# Reading the interface of a minibinder for a DUF3151 protein

The binder covers a mostly helical surface of a DUF3151 domain-containing protein from Corynebacterium, where aromatic and aliphatic side chains lie among charged ones. The binder is a 71-residue miniprotein that meets this surface with two helices and the loop between them.

Target sequence: MEFKDMMAPPPVQLPDDPAAGKDLLNDDTALTHPDSPSVWAARARRELDGGDVLVAYAYARTGYHRSLDRLRANGWKGWGPVPYSHEPNRGVLESIAMLALTSQAIGDNAEYDRCRQMLSDADPAAAEKLL

Starting binder sequence: VLTREDVEEIIKILNELQKEKWEEFYEKNKRNYDDDDEDDRKEDIEIAFFLIKLRRFKNELLKKLWEMAEQ

Here is the predicted structure of the unmutated complex.
């Protein structure tokens, strides 16, 4: 019997992302839905792909903290499963992944390791997919 | 009336301002090990909004440079 099966809290099932159905890359979406992890993860990805690592990091960190706000408001106690299969959870997992990738890109390997472990603890398959 | 040189100088100033604000944000936040600090979380949003608005303004200035090159 696996440790997490005996002691893990129930999987987190977030409500819809605040920006669900909106253009995540539109500036007005970010300015009106700054509480959306999906918005900041998408913006971080665009900037990282475009080579602006510092701006990507700032967006990723914003998305990461908004993700913690949503997790804590919805029963997360600092650990336990956050399944990627539940679509409303995806912006949270993507934001954690973007903080990991952008931290690595700026040379903060300790922060990369922390975020990778957090993502793996939430959903190991998502960690493999998103990193 | 702004010259091409004026617009280029303004863009340089905005790039330096962006770098300074980012460095201030990063240095302050890299020492915060408590993810529950609400003041630091609000600062993340403030910096992110600053960067969005700065990017929009720089894009308008680059567009102006392009228009000046057209005659």
């Amino acid at each position: 019997m696996e440790f997490k099966d005996m002691m893990a809290p129930p999987p987190v099932q977030l409500p819809d992302d605040p920006a669900a159905g909106k253009d995540l890359l539109n500036d007005d979406t970010a300015l009106t839905h700054p509480d959306s992890p999906s918005v900041w993860a998408a913006r971080a990805r665009r900037e990282l792909d475009g080579g602006d690592v510092l701006v990507a990091y700032a967006y990723a960190r914003t998305g990461y903290h908004r993700s913690l706000d949503r997790l804590r408001a919805n029963g997360w106690k600092g650990w336990g499963p956050v399944p990627y299969s539940h679509e409303p959870n995806r912006g949270v997992l993507e934001s954690i992944a973007m903080l990991a990738l952008t931290s690595q890109a700026i040379g903060d390997n300790a922060e990369y390791d922390r975020c990778r472990q957090m993502l793996s603890d939430a959903d190991p398959a998502a960690a493999e997919k998103l990193l | 009336v702004l010259t091409r040189e004026d617009v280029e100088e303004i863009i340089k100033i905005l790039n330096e301002l962006q770098k300074e604000k980012w460095e201030e944000f990063y240095e302050k936040n890299k020492r915060n090990y408590d993810d529950d600090d609400e003041d630091d979380r609000k600062e993340d949003i403030e910096i992110a909004f600053f960067l969005i608005k700065l990017r929009r303004f720089k894009n308008e200035l680059l567009k102006k440079l392009w228009e000046m090159a057209e005659q």

Every structure and binding outcome here comes from computation rather than experiment. All mutations are in the binder, and each variant is compared with its parent, the best design so far.

## Variant 1

Q: Is the variant with Asn29 to Thr, Phe49 to Lys and Arg55 to Thr predicted to bind more tightly than the starting design?

A: Yes, it is, and it becomes the parent. In the loop, Thr29 keeps a backbone hydrogen bond to target Arg61 and adds contact with target His65. On the second helix, Lys49 retains the phenylalanine's contacts with target Leu31 and Pro34 but loses Trp40. Thr55 gives up a salt bridge to target Asp27 while removing a positive charge near target Arg43 and Arg46. Reduced repulsion may help, but no single mutation can be credited.

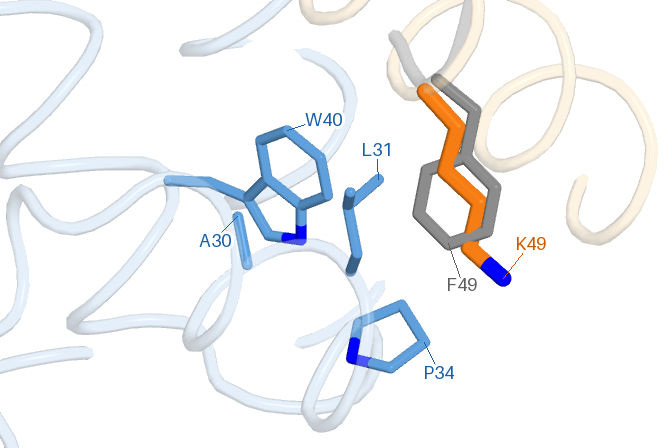
Phe49 to Lys beside target Leu31, Pro34 and Trp40, with the old side chain gray, the new one orange and target residues blue. Here and below, any dashes link polar atoms that lie close in one sampled model; some don't hold up in repeat predictions, and the text doesn't count them.

## Variant 2

Q: Can the Trp22 to Phe variant out-bind the parent in the prediction?

A: No, it falls short. Both rings lie against target Leu54 and Tyr57 from the first helix, but only tryptophan has an NH to donate to the Leu54 backbone. Losing that hydrogen bond and some ring surface probably explains the drop.

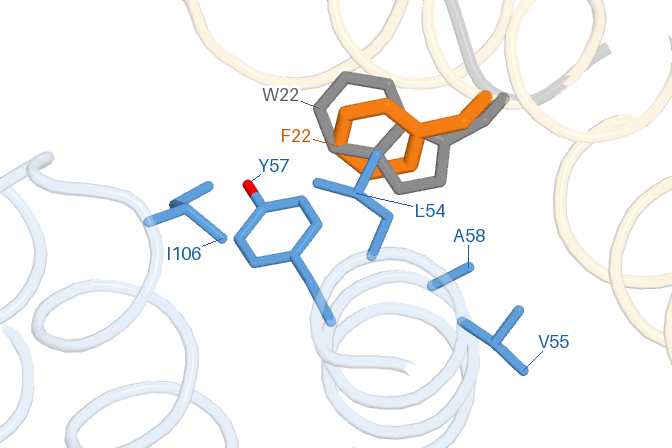
Trp22 to Phe beside target Leu54 and Tyr57.

## Variant 3

Q: Assume Lys49 to Gln and Arg56 to Met are introduced. Is binding predicted to drop?

A: Yes, it is. Gln49 gains hydrogen bonds to the backbone of target Ala30 and Leu31 but leaves Pro34. Met56, on the same helix, still touches target Asp27 but cannot form arginine's salt bridge. Either loss could be responsible.

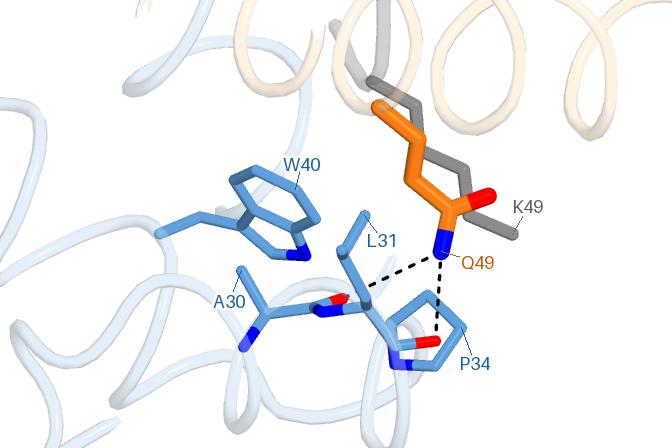
Lys49 to Gln beside target Ala30, Leu31 and Pro34.

## Variant 4

Q: How should the variant with Phe25 to Pro, Ile45 to Leu and Leu51 to Ala rank against the parent in predicted binding?

A: Far below it, and its placement on the target is uncertain. In the parent, Phe25 covers target Tyr57, Ala58 and Arg61, Ile45 meets target Pro34 and Arg66, and Leu51 only grazes the surface. Proline removes an aromatic ring and tends to disrupt helices, making it a plausible but unproven cause.

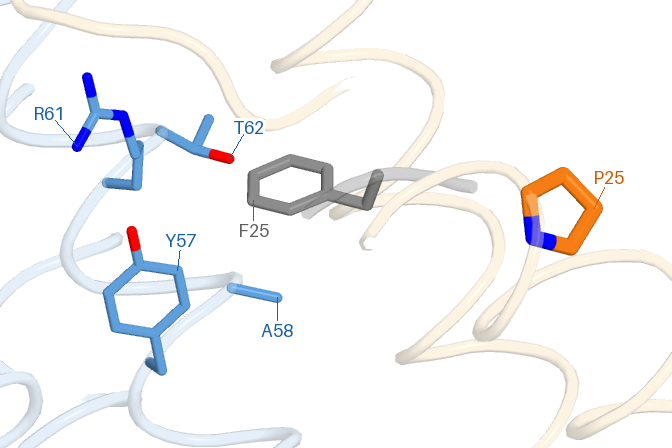
Phe25 to Pro, laid onto the parent's pose, beside target Tyr57, Ala58 and Arg61.

## Variant 5

Q: What do Trp22 to Phe, Asp44 to Leu and Ala48 to Val do to predicted binding?

A: They weaken it greatly. Phe22 again lacks the backbone hydrogen bond. On the second helix, Leu44 forfeits aspartate's hydrogen bond to target His65 and salt bridge to target Arg66. Val48 keeps alanine's contact with target Trp40 but trades Thr62 for Tyr59. The drop exceeds that of Phe22 alone, suggesting that at least one other mutation contributes.

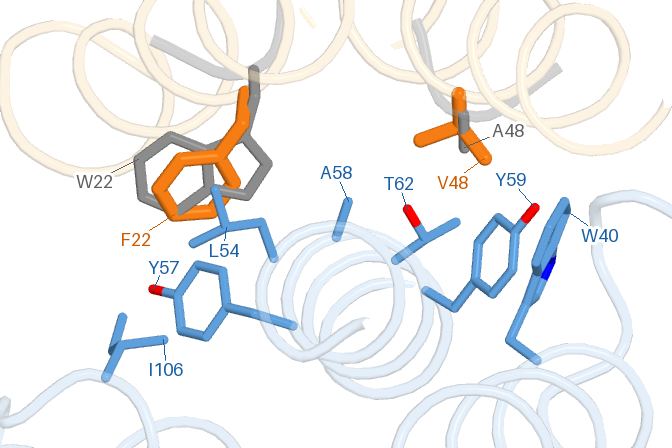
Trp22 to Phe and Ala48 to Val among target Trp40, Leu54, Tyr57, Tyr59 and Thr62.

## Variant 6

Q: Do Ile45 to Leu and Leu51 to Met cost anything in predicted binding?

A: Yes, a great deal. Leu45 keeps target Pro34 but loses Arg66, and Met51 makes no lasting contact. Binder Thr29 also loses its hold on target Arg61 and His65. These conservative swaps may shift how the second helix sits, though their effects cannot be separated.

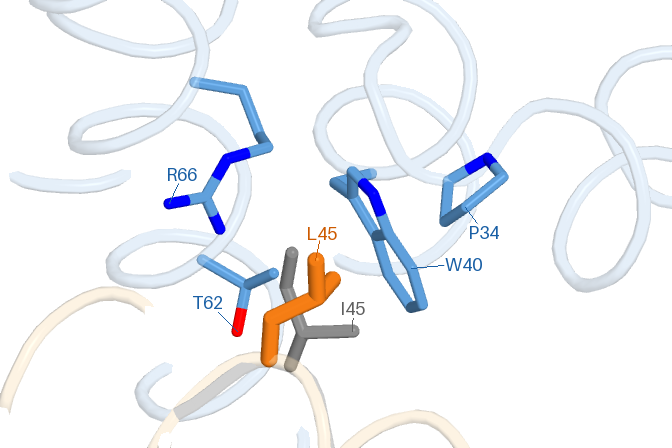
Ile45 to Leu beside target Pro34 and Arg66.

## Variant 7

Q: Is the variant with Gln18 to Pro and Ala48 to Leu predicted to bind more tightly than the parent?

A: No, predicted binding is much weaker. Pro18 loses glutamine's hydrogen bond to target Asp52 and may distort the first helix. Leu48 adds target Tyr59 to alanine's Trp40 and Thr62 contacts, while binder Trp22 moves from target Leu54 and Tyr57 to Val55, Ala58 and Tyr59. This pair alone cannot show which mutation does the damage.

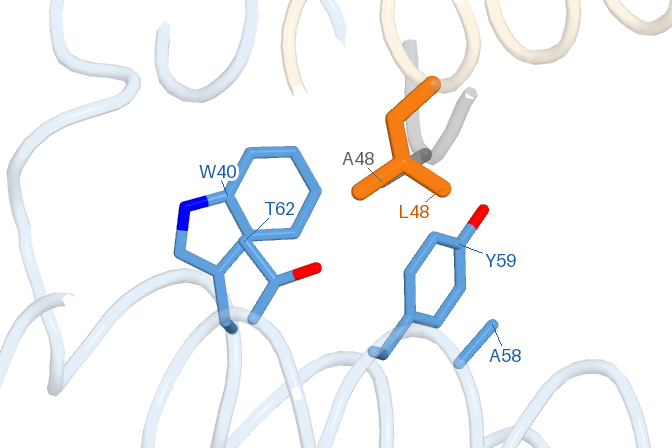
Ala48 to Leu beside target Trp40, Tyr59 and Thr62.

## Variant 8

Q: Can the variant with Trp22 to Phe, Asp37 to Asn and Ala48 to Val out-bind the parent in the prediction?

A: No, it falls short. Loop position 37 has no stable target contact before or after. Val48 adds contacts with target Ala58 and Tyr59, but the hydrogen bonds from binder positions 18, 22 and 29 disappear. Phe22 alone could account for a drop, so valine's effect remains unclear.

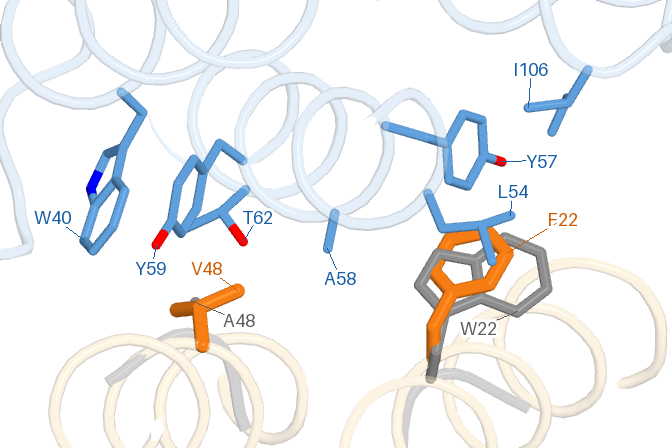
Trp22 to Phe and Ala48 to Val among target Trp40, Leu54, Tyr57, Ala58 and Tyr59.

## Variant 9

Q: Assume Lys49 to Arg is introduced. Is binding predicted to drop?

A: Yes, it is. Arginine keeps the charge and gains a hydrogen bond to the backbone of target Leu31, but loses Pro34, as glutamine did. Binder Lys53 also leaves target Leu31, and binder Asp44 loses its hydrogen bond to target His65. Lysine's slimmer chain seems to fit this nonpolar patch better.

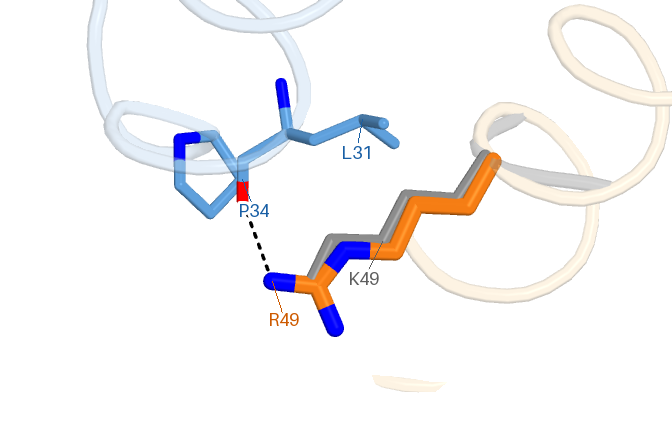
Lys49 to Arg beside target Leu31 and Pro34.

## Variant 10

Q: How should the variant with Ile45 to Trp and Ala48 to Leu rank against the parent in predicted binding?

A: Far below it. Trp45 keeps target Pro34 and exchanges Arg66 for Trp40, which Leu48 also touches along with Tyr59 and Thr62. Binder Gln18 and Trp22 lose their hydrogen bonds. Two enlarged side chains on neighboring helical turns may crowd the same spot.

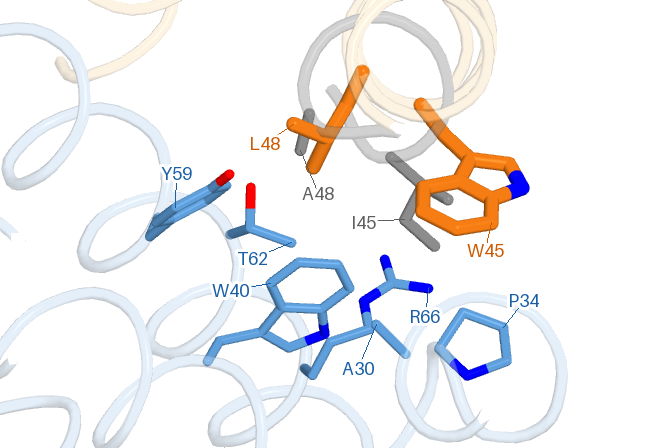
Ile45 to Trp and Ala48 to Leu among target Pro34, Trp40, Tyr59 and Thr62.

## Variant 11

Q: What does Asp36 to Glu do to predicted binding?

A: Nothing notable, and the parent stays. The longer loop side chain loses aspartate's salt bridge to target Arg72 and finds no lasting replacement. That bridge apparently contributes little, as is common for exposed charge pairs.

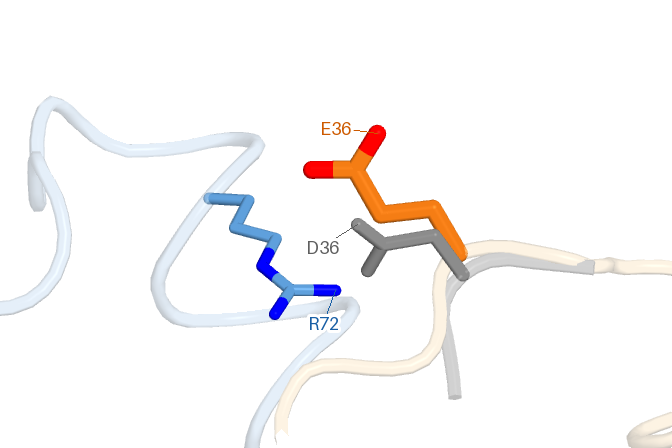
Asp36 to Glu beside target Arg72.

## Variant 12

Q: Does Gln18 to Asn cost anything in predicted binding?

A: Yes, a great deal. Asparagine has the same amide on a chain one carbon shorter, and it only brushes target Asp52 and Val55 where glutamine forms a hydrogen bond to Asp52. Reach seems to matter, and asparagine is also less favorable in a helix.

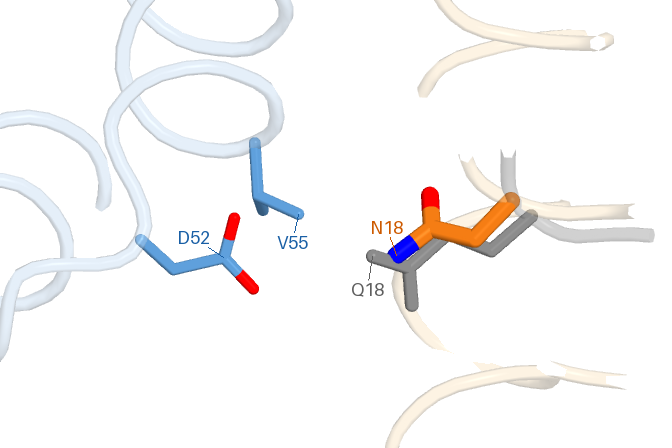
Gln18 to Asn beside target Asp52 and Val55.

## Variant 13

Q: Is the variant with Tyr26 to Trp, Thr29 to Ser and Asp35 to Phe predicted to bind more tightly than the parent?

A: No, predicted binding is much weaker, and no reliable binding arrangement emerges. In the parent, Tyr26 rests against target Tyr57 and Ile106, Thr29 holds target Arg61 and His65, and Asp35 skims target His65 and Arg72. Without a dependable structure, contacts cannot explain the loss.

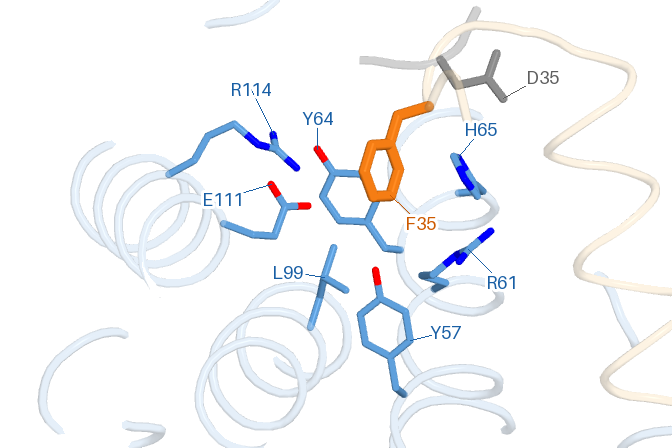
Asp35 to Phe with target Arg61, Tyr64, His65 and Arg114.

## Variant 14

Q: Can the variant with Tyr33 to Trp and Ala48 to Val out-bind the parent in the prediction?

A: No, it falls short. In the loop, Trp33 keeps target Glu111 and gains Arg61, but loses tyrosine's contact and backbone hydrogen bond with Arg114. Val48 again trades target Thr62 for Tyr59. Valine's branch next to the backbone may suit this helical site poorly, but it is not tested alone.

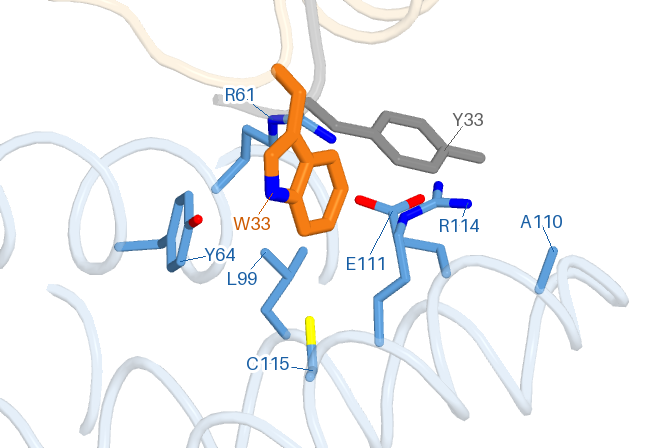
Tyr33 to Trp beside target Arg61, Glu111 and Arg114.

## Variant 15

Q: Assume Tyr26 to Ala, Ala48 to Ile and Lys49 to Tyr are introduced. Is binding predicted to drop?

A: Yes, steeply, and the binder cannot be placed with confidence. Ala26 removes the ring that meets target Tyr57 and Ile106, while Ile48 and Tyr49 add bulk where the parent meets target Trp40, Thr62, Leu31 and Pro34. Lost packing and crowding are both possible causes.

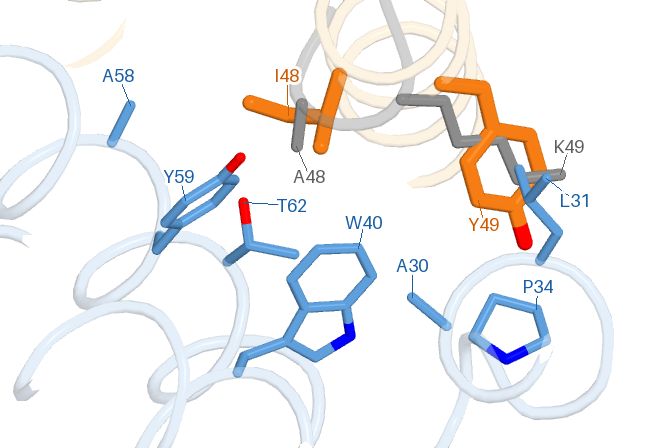
Ala48 to Ile and Lys49 to Tyr among target Leu31, Pro34, Trp40 and Thr62.

## Variant 16

Q: How should the Asp34 to Tyr variant rank against the parent in predicted binding?

A: About level with it, so the parent stays. Tyrosine replaces a salt bridge to target Arg114 with a glancing contact. This second loop salt bridge also appears dispensable.

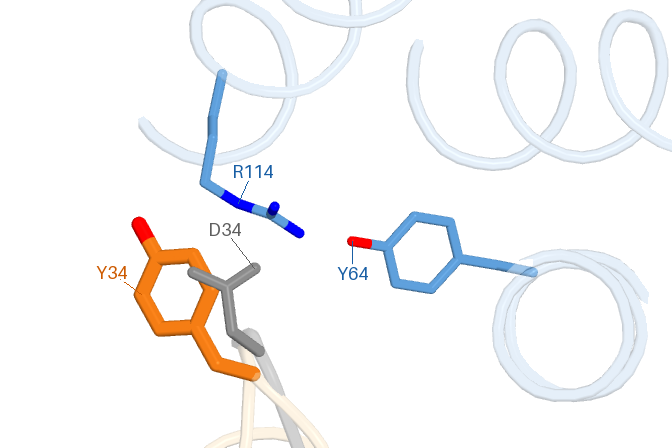
Asp34 to Tyr beside target Tyr64 and Arg114.

## Variant 17

Q: What do Asp36 to Glu and Asp44 to Thr do to predicted binding?

A: They strengthen it, and this variant becomes the parent. Thr44 makes no lasting target contact, vacating aspartate's place at target His65 and Arg66. Position 36 leaves target Arg72 and takes over, touching His65 and forming a salt bridge with Arg66, despite the like charge of target Asp69 nearby. Because Glu36 alone changes little, the gain appears to need Thr44, perhaps to clear away a competing acid.

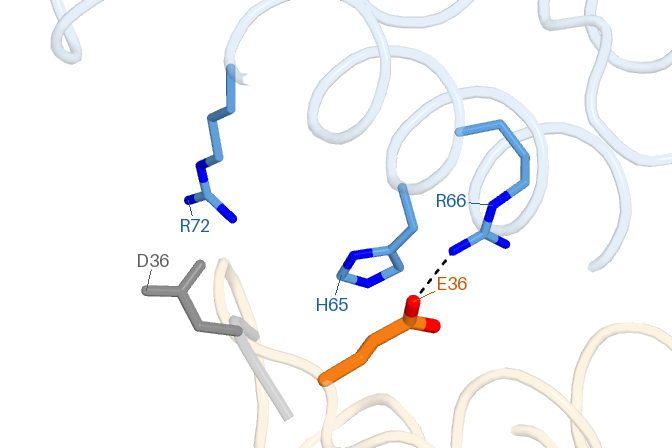
Asp36 to Glu beside target His65, Arg66 and Arg72.

## Variant 18

Q: Does Tyr33 to Trp cost anything in predicted binding?

A: No, it holds about level, and the parent stays. Trp33 keeps target Glu111, adds Arg114 and makes backbone hydrogen bonds to target Arg61 and His65. The contacts do not explain why this brings no gain. The tie casts suspicion on Val48 in variant 14, although the parents differ.

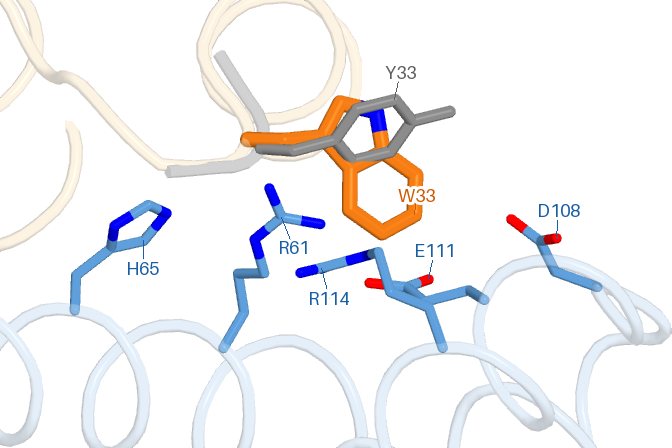
Tyr33 to Trp among target Arg61, His65, Glu111 and Arg114.

## Variant 19

Q: Is the Ala48 to Leu variant predicted to bind more tightly than the parent?

A: Yes, it is, and the mutation is kept. Leucine adds target Tyr59 to the Trp40 and Thr62 contacts, probably filling space that alanine leaves open. Binder Trp22 shifts onto target Val55 and Ala58, and binder Tyr26 takes over its hydrogen bond to the target Leu54 backbone. The losses in variants 7 and 10 may therefore stem from Pro18 and Trp45, although that parent also differs at positions 36 and 44.

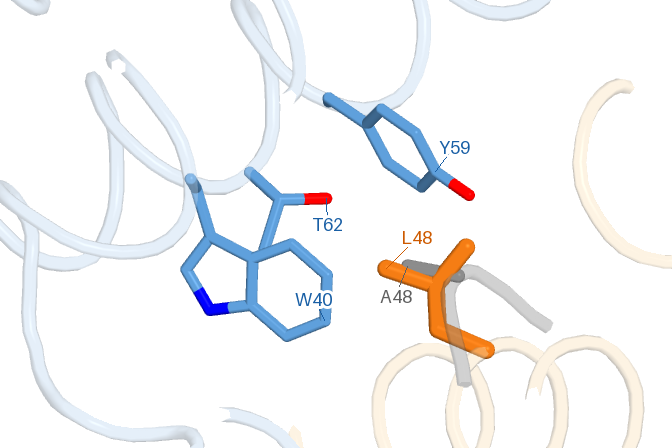
Ala48 to Leu beside target Trp40, Tyr59 and Thr62.

## The final design

Variant 19 is the best overall, with a confidently modelled interface and much stronger predicted binding than the starting design. It carries Asn29 to Thr, Asp36 to Glu, Asp44 to Thr, Ala48 to Leu, Phe49 to Lys and Arg55 to Thr.

Final binder sequence: VLTREDVEEIIKILNELQKEKWEEFYEKTKRNYDDEDEDDRKETIEILKFLIKLTRFKNELLKKLWEMAEQ

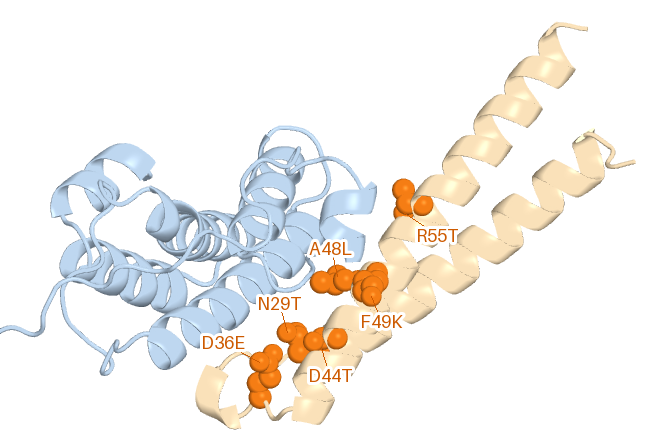
The final complex, with the target pale blue, the binder pale orange and side chains that differ from the start as orange spheres.

## What this target wants from a binder

The predictions favor a nonpolar center, with binder Leu48 against target Trp40, Tyr59 and Thr62, and binder Ile45 and Ile52 on either side. Lysine is preferred to arginine at binder position 49, where it spans target Leu31 and Pro34.

On the binder's first helix, they favor the aromatic group of Trp22, Phe25 and Tyr26 over target Leu54, Val55, Ala58 and Tyr59, with a hydrogen bond donor for the Leu54 backbone. Glutamine is much preferred to asparagine at position 18, although its bond to target Asp52 is absent from the final model.

For target His65 and Arg66, the favored arrangement is binder Glu36 together with a neutral Thr44. Loop positions 33 and 34 appear more tolerant.

The predictions discourage shrinking Trp22 or Gln18. With less certainty, since these mutations only occur in combinations, they also discourage proline in the first helix, replacing Ile45 or Tyr26, and valine or isoleucine at position 48.